# Reshaping a nanobody against a tetratricopeptide repeat protein

A tryptophan lies amid the helices of this site on a Thiorhodovibrio tetratricopeptide repeat protein, flanked by leucines and charged side chains. Our binder is a nanobody, and each mutant is built on the working design, the best so far. All structures and binding outcomes here are predicted, not measured.

Target: MQESEVKTLVDFDGVLRIAQLELPADDYAMILDADAGAPEAECEFGLWLLENGRETLAVEWLQRAAHAGVADAMQWLGKLYARGEGVEQDEAQATEWIKQAAAHGHPIAQRQVAELGL

Starting nanobody: QVQLQESGGGLVQAGGSLKLSCTASGLRKTTYTLGWFRQIARKKREFVASILTFFGDTNYLDSVKGRFIISRDDAKNTLYLQMNSLKPEDTAVYYCAAARLSSYYEDPSNYRYWGQGTQVTVSS

The predicted pose of the binder on its target:
């Protein structure tokens, strides 16, 4: 994991420092699972970053989870692009992520697609 | 760390109203989905309503839609369930709950944090 080690240590140095802050057991386990590449944990970690004001980094982790097929991450990305939070506002990209979330079975996104005639 | 506490249950006549509250300590302004579930003795917890607090999206069990209103007061960190036009079949223990992921908002196993419940009894 040599190229991955260098890149992981930079992003992961941030994750490792967070993990070393004696977080509650649930948060610590989620961070470790995200580090290991577990797709739903990557989504949860992105949401944790968003809660902690790290919006640009949150979008990066949500994109990892979305590309791994996590429908929640796709739905979140759609709304973040629509509002321009952590990314520059982009309605076209927002729409595409909502459609992807709906295609992956996200019930809120499916309702949005139906209501908006997408 | 996250602690949820329900209040506002009680005995009410059919057609009446109650407002349930759920205070959430340890939840800041957050990406959690907050939900209300109800349980009749020995049955599985049934989804009632949810709100994705970051965006305000709400979902309802079909049989309560139009009668129940979920809402949140961010300043008080409190989740509400306004229950109107109550029927005897609404009798249950009501629980508030929190989950990080919203796509399975009807599934109780998606929720990591639960309150202890508050009894709602609707007499005919």
């Amino acid at each position: 994991m040599q190229e991955s080690e260098v890149k992981t240590l930079v992003d992961f140095d941030g994750v490792l420092r967070i993990a070393q802050l004696e977080l509650p057991a649930d948060d610590y386990a989620m961070i470790l699972d995200a580090d290991a590449g577990a797709p739903e944990a990557e989504c949860e970690f992105g949401l944790w970053l968003l809660e902690n004001g790290r919006e640009t980094l949150a979008v990066e982790w949500l994109q990892r989870a979305a590309h791994a097929g996590v429908a929640d991450a796709m739905q979140w990305l759609g709304k973040l692009y629509a509002r321009g939070e952590g990314v520059e506002q982009d309605e076209a990209q927002a729409t595409e992520w909502i459609k992807q979330a709906a295609a992956h079975g996200h019930p809120i996104a499916q309702r949005q697609v139906a209501e908006l005639g997408l | 760390q996250v602690q949820l506490q329900e209040s506002g249950g009680g005995l009410v006549q059919a057609g009446g109203s109650l407002k349930l509250s759920c205070t959430a300590s340890g939840l800041r302004k957050t990406t959690y989905t907050l939900g209300w579930f109800r349980q009749i003795a020995r049955k599985k917890r049934e989804f009632v309503a949810s709100i994705l607090t970051f965006f305000g999206d709400t979902n309802y069990l079909d049989s309560v839609k139009g009668r129940f209103i979920i809402s949140r007061d961010d300043a008080k960190n409190t989740l509400y369930l306004q229950m109107n036009s109550l029927k005897p079949e609404d009798t249950a223990v009501y629980y508030c709950a929190a989950a990080r992921l919203s796509s399975y908002y009807e599934d109780p196993s998606n929720y990591r944090y639960w309150g202890q419940g508050t009894q709602v009894t609707v007499s005919s």

Numbering is sequential along each chain and follows no antibody scheme.

## Leu101Thr

Leu101, in the binder's CDR3, rests against target Cys43, Glu44 and Asp72. With threonine there, predicted association is disfavored relative to the working design, which we keep. The mutant has no reliable pose; the shorter, more polar side chain may cover this patch less well.

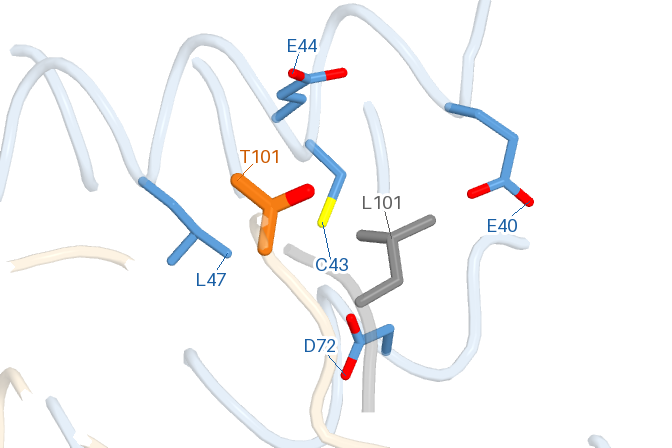
Leu101Thr near target Cys43, Glu44 and Asp72, with the old side chain gray, the new one orange and target residues blue. Here and below, any dashes link polar atoms that lie close in one sampled model; some don't hold up in repeat predictions, and the text doesn't count them.

## Ser103Asp and Tyr105Met

In CDR3, Ser103 hydrogen-bonds to target Asp72 and touches His106, while Tyr105 meets target Pro107 and Ile108. Our calculations indicate that the pair strongly disfavors complex formation, so it is dropped. No dependable pose emerges. Aspartate could repel Asp72, but either substitution may be responsible.

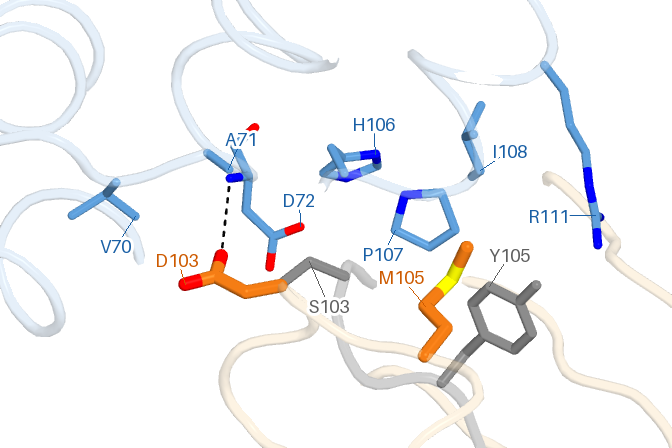
Ser103Asp and Tyr105Met near target Asp72, His106, Pro107 and Ile108.

## Arg112Ser

CDR3's Arg112 only grazes target Asp26. Modelling places the serine mutant below the working design, which stands. Its pose is uncertain. So faint a contact explains little, though positive charge may help near this acidic surface.

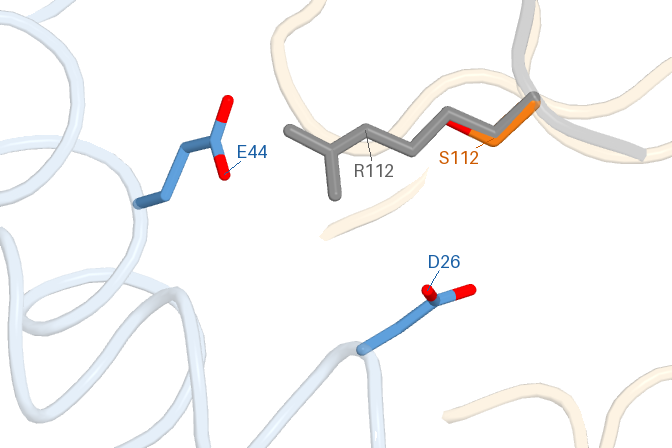
Arg112Ser, overlaid on the earlier pose, with target Asp26 and Glu44.

## Thr30Ser and Leu101Glu

Thr30 in CDR1 brushes target Glu51, and Leu101 lies against target Cys43, Glu44 and Asp72. Predicted affinity falls sharply, and we discard the mutant. It cannot be placed with confidence. A carboxylate between Glu44 and Asp72 is a plausible cause, though untested alone.

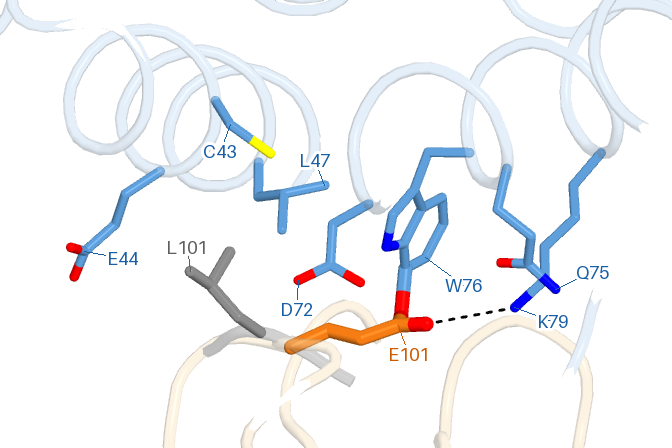
Leu101Glu near target Cys43, Glu44 and Asp72.

## Thr31Ser and Phe54Tyr

CDR1's Thr31 touches target Leu47, Leu50 and Trp76 and hydrogen-bonds to Glu51. CDR2's Phe54 meets target Leu50, Trp76 and Glu85. For the binder carrying both substitutions, predicted association is strongly favored, making it the working design.

The pose shifts. Ser31 only skims Glu51, while Tyr54 keeps the ring's contacts and adds a hydrogen bond to target Glu55. Binder Asp57 gains a salt bridge to target Arg83, although binder Asn59 loses target Arg111. The smaller serine and the new hydroxyl may both help the loops resettle.

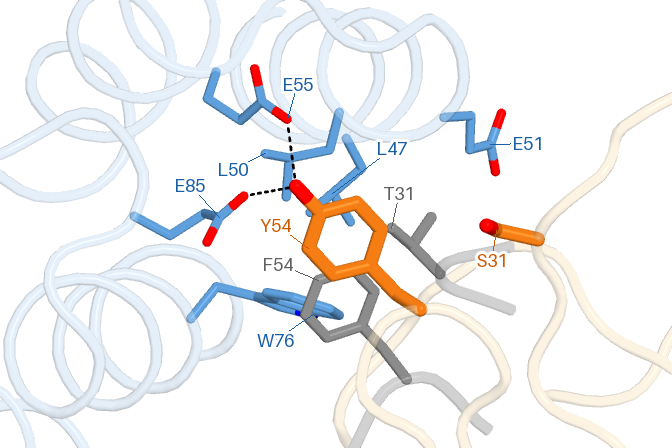
Thr31Ser and Phe54Tyr with target Leu50, Glu51, Glu55, Trp76 and Glu85.

## Arg100His and Tyr105Phe

In CDR3, Arg100 forms a salt bridge with target Asp27, and Tyr105 touches target Ile108. Our calculations show these substitutions strongly disfavoring the complex, and neither is kept. Phe105 still meets Ile108, but the shorter, mostly neutral His100 finds no lasting partner, making the lost salt bridge the likelier cause.

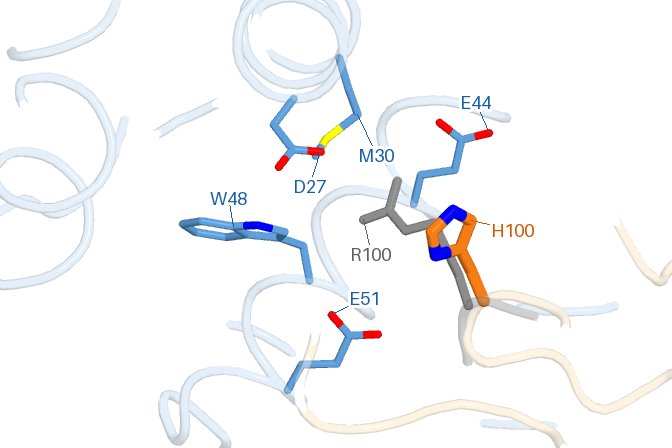
Arg100His near target Asp27, Glu44 and Glu51.

## Leu52Glu

CDR2's Leu52 lies against target Trp76 and Lys79. Modelling ranks the glutamate mutant above the working design, which it replaces. Glu52 still touches Trp76 and forms a salt bridge with Lys79, while binder Arg112 gains one with target Asp26. An acid probably suits this basic edge of the site.

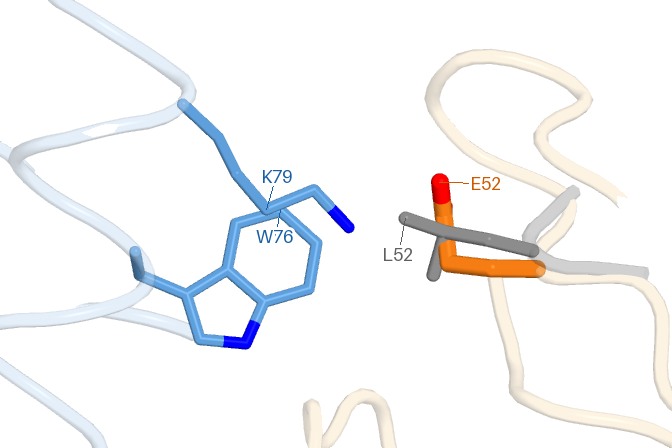
Leu52Glu with target Trp76 and Lys79.

## Lys29Arg and Tyr104Leu

CDR1's Lys29 makes a salt bridge with target Glu51, and CDR3's Tyr104 touches target Asp72, His106 and Pro107. Predicted affinity rises, and both substitutions carry forward.

Leu104 keeps the same partners. Arg29 bridges target Asp27, Glu44 and Glu51 and leans on Trp48, and binder Thr30 now hydrogen-bonds to Glu51. Arginine's broad guanidinium group can engage several acids at once, which may explain the gain, though the two changes are not separated.

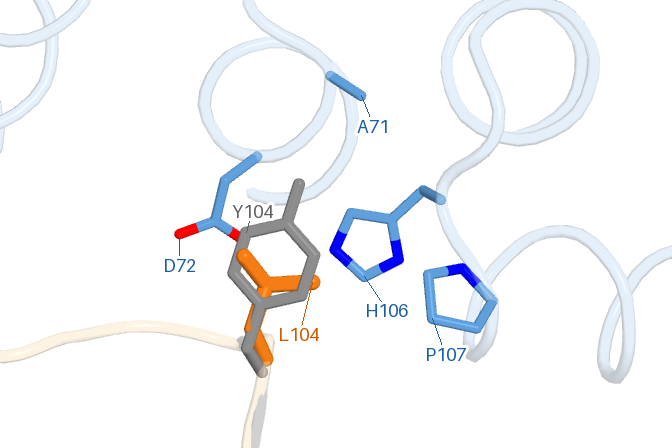
Tyr104Leu with target Asp72, His106 and Pro107.

## Arg29Gly and Tyr54Asp

Binder Arg29 holds that acidic cluster, while Tyr54 now touches target Leu50 and Glu51 and hydrogen-bonds to Glu85. For this double mutant, predicted association is strongly disfavored, so the working design stays. No trustworthy pose results. Removing a positive charge and adding a negative one among glutamates could both hurt.

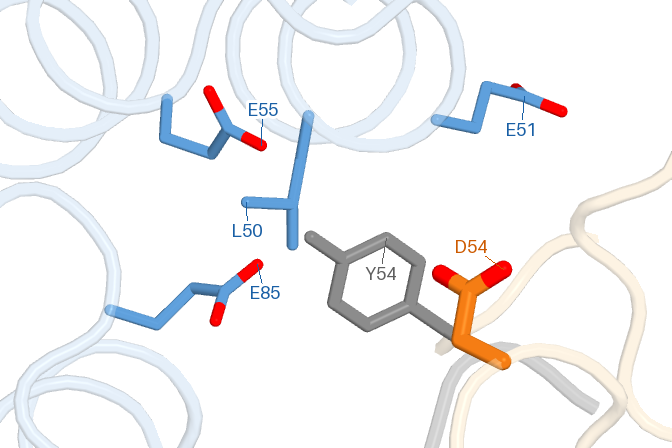
Tyr54Asp, overlaid on the earlier pose, with target Leu50, Glu51, Glu55 and Glu85.

## Phe55Gly and Ser103Asn

CDR2's Phe55 nestles among target Trp76, Leu80, Arg83 and Glu85, and Ser103 hydrogen-bonds to target Asp72 and His106. Our calculations weigh heavily against the pair, which is set aside. The pose is unresolved. Glycine removes the ring and asparagine may crowd the serine's place, but we cannot apportion the loss.

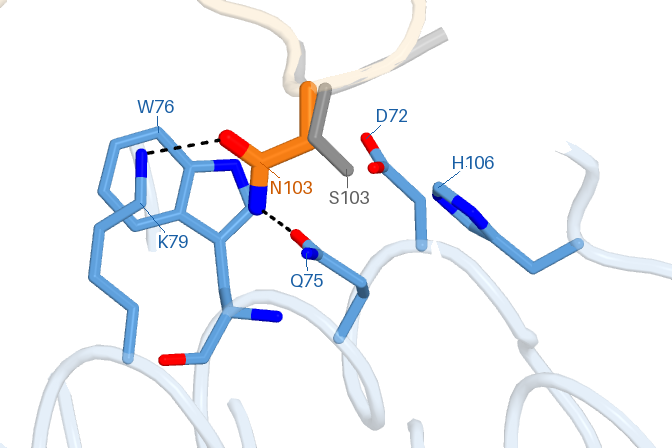
Ser103Asn near target Asp72, Gln75 and His106.

## Phe55Val

Here only binder Phe55 changes, in its niche beside target Trp76 and Leu80. Modelling puts the mutant far below the working design, which remains. Val55 touches only target Arg83. Being hydrophobic is apparently not enough: this position seems to need the ring's reach.

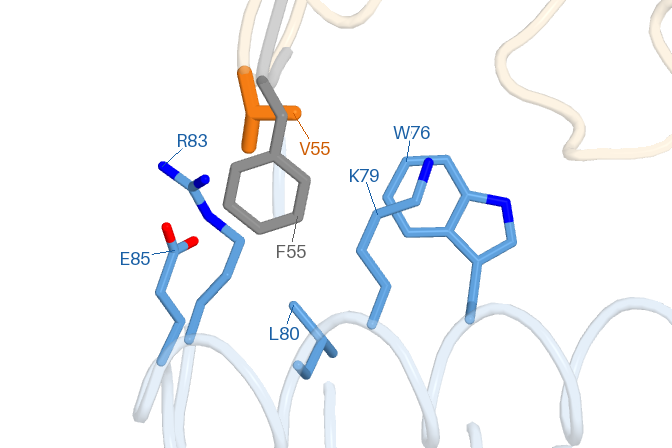
Phe55Val with target Trp76, Leu80, Arg83 and Glu85.

## Arg29Asn and Tyr105Asp

Binder Arg29 bridges target Asp27, Glu44 and Glu51, and Tyr105 contacts target Ile108. Predicted affinity goes down, and the pair is not retained. Asn29 hydrogen-bonds to Glu51 but cannot form salt bridges, and Asp105 scarcely reaches Ile108. Either loss could matter.

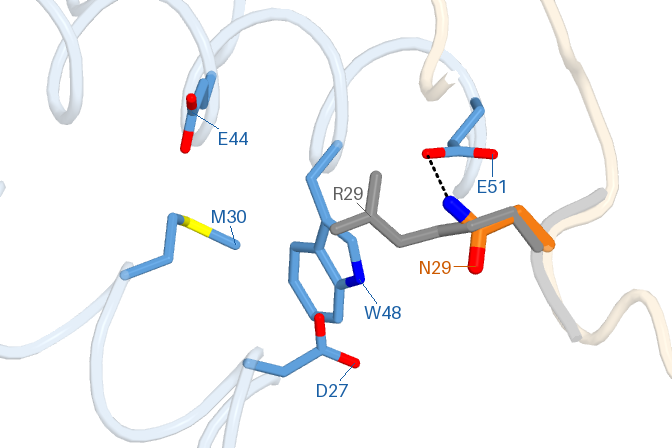
Arg29Asn near target Asp27, Glu44, Trp48 and Glu51.

## Arg29Gly

This mutant changes only binder Arg29, the partner of the target's acidic cluster. Its predicted association is disfavored, leaving the working design in place. Gly29 makes no persistent contact, and binder Arg100 loses target Glu44, so the arginine probably supports a wider network. The larger drop with Tyr54Asp included suggests that aspartate carried its own cost.

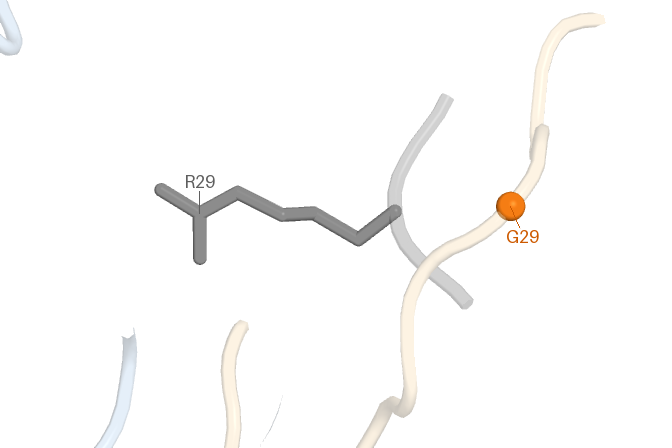
Arg29Gly, with the old binder overlaid on the new pose and no target residue close enough to draw.

## Arg29Val and Glu52Phe

Binder Arg29 engages the acids and target Trp48, while Glu52 now touches just target Trp76. Our calculations indicate that the pair greatly disfavors complex formation, and we drop it. The pose moves: Val29 has no stable contact, and Phe52 lands on target Pro107 and Ile108. This new packing apparently cannot offset the lost CDR1 contacts.

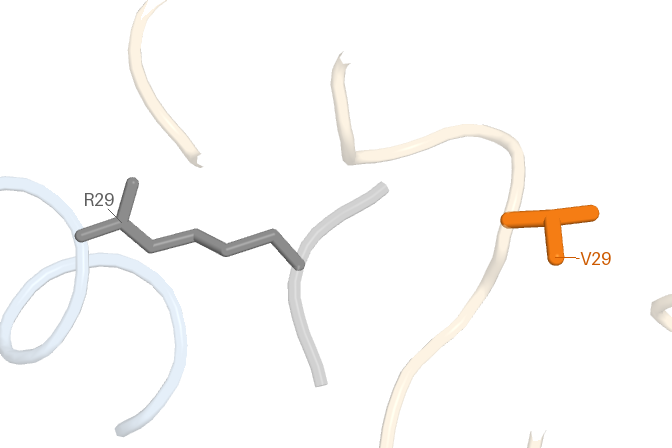
Arg29Val, with the old binder overlaid on the new pose and no target residue near enough to show.

## Arg29Gly and Leu104Thr

Alongside binder Arg29 and its salt bridges, this mutant changes Leu104, which covers target Asp72, His106 and Pro107. Modelling places it far below the working design, which we keep. Gly29 is again disengaged, and Thr104 only brushes Asp72 and His106. Since Arg29Gly alone costs less, leucine's bulk probably contributes.

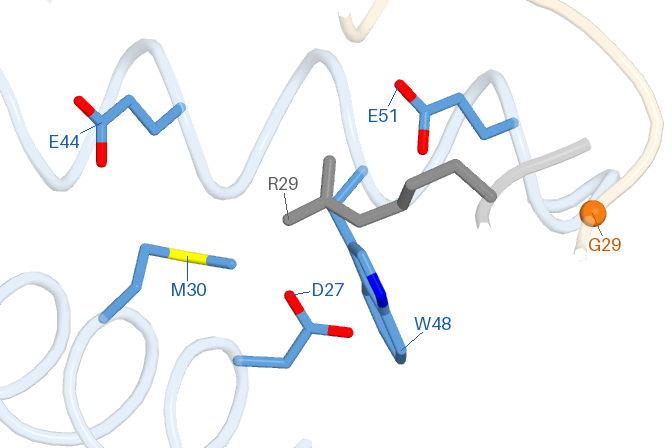
Arg29Gly near target Asp27, Glu44, Trp48 and Glu51.

## What the target wants

The best design carries Lys29Arg, Thr31Ser, Leu52Glu, Phe54Tyr and Tyr104Leu. It is predicted to bind far better than the start, with a confidently modelled interface.

Final nanobody: QVQLQESGGGLVQAGGSLKLSCTASGLRRTSYTLGWFRQIARKKREFVASIETYFGDTNYLDSVKGRFIISRDDAKNTLYLQMNSLKPEDTAVYYCAAARLSSLYEDPSNYRYWGQGTQVTVSS

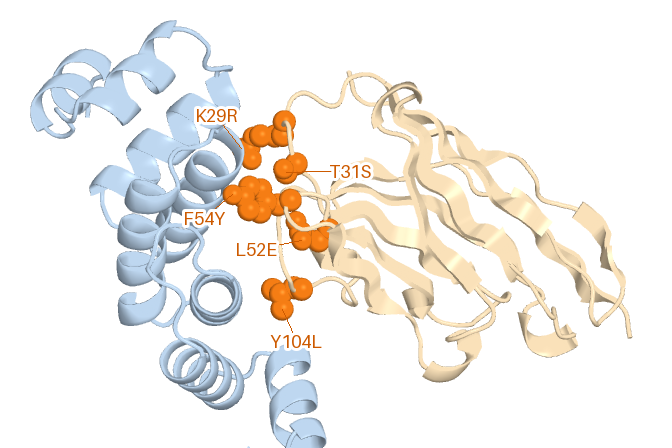
The final complex, with the target pale blue, the binder pale orange and side chains that differ from the start as orange spheres.

The predictions favor matching charge patch by patch. Binder arginines at 29, 100 and 112 face the acidic surface of target Asp26, Asp27, Glu44 and Glu51. Acids at binder 52 and 57 suit the edge formed by target Lys79 and Arg83, although only Asp57 retains its salt bridges in the final model.

Between these patches, the models favor Phe55 and Leu101 against target Trp76, with Tyr54 beside target Leu50 and Glu85. Binder Leu104 and Tyr105 cover the target's His106 to Ile108 stretch. Small hydroxyl-bearing residues accompany this packing, with binder Thr30 and Ser31 at target Glu51, and Ser102 and Ser103 at target Asp72.

The predictions argue against removing those arginines or shrinking the side chains at binder 55, 101 and 104. Acids at binder 54, 101 and 103, beside the target's own carboxylates, also look unfavorable, though each is tested only in combination.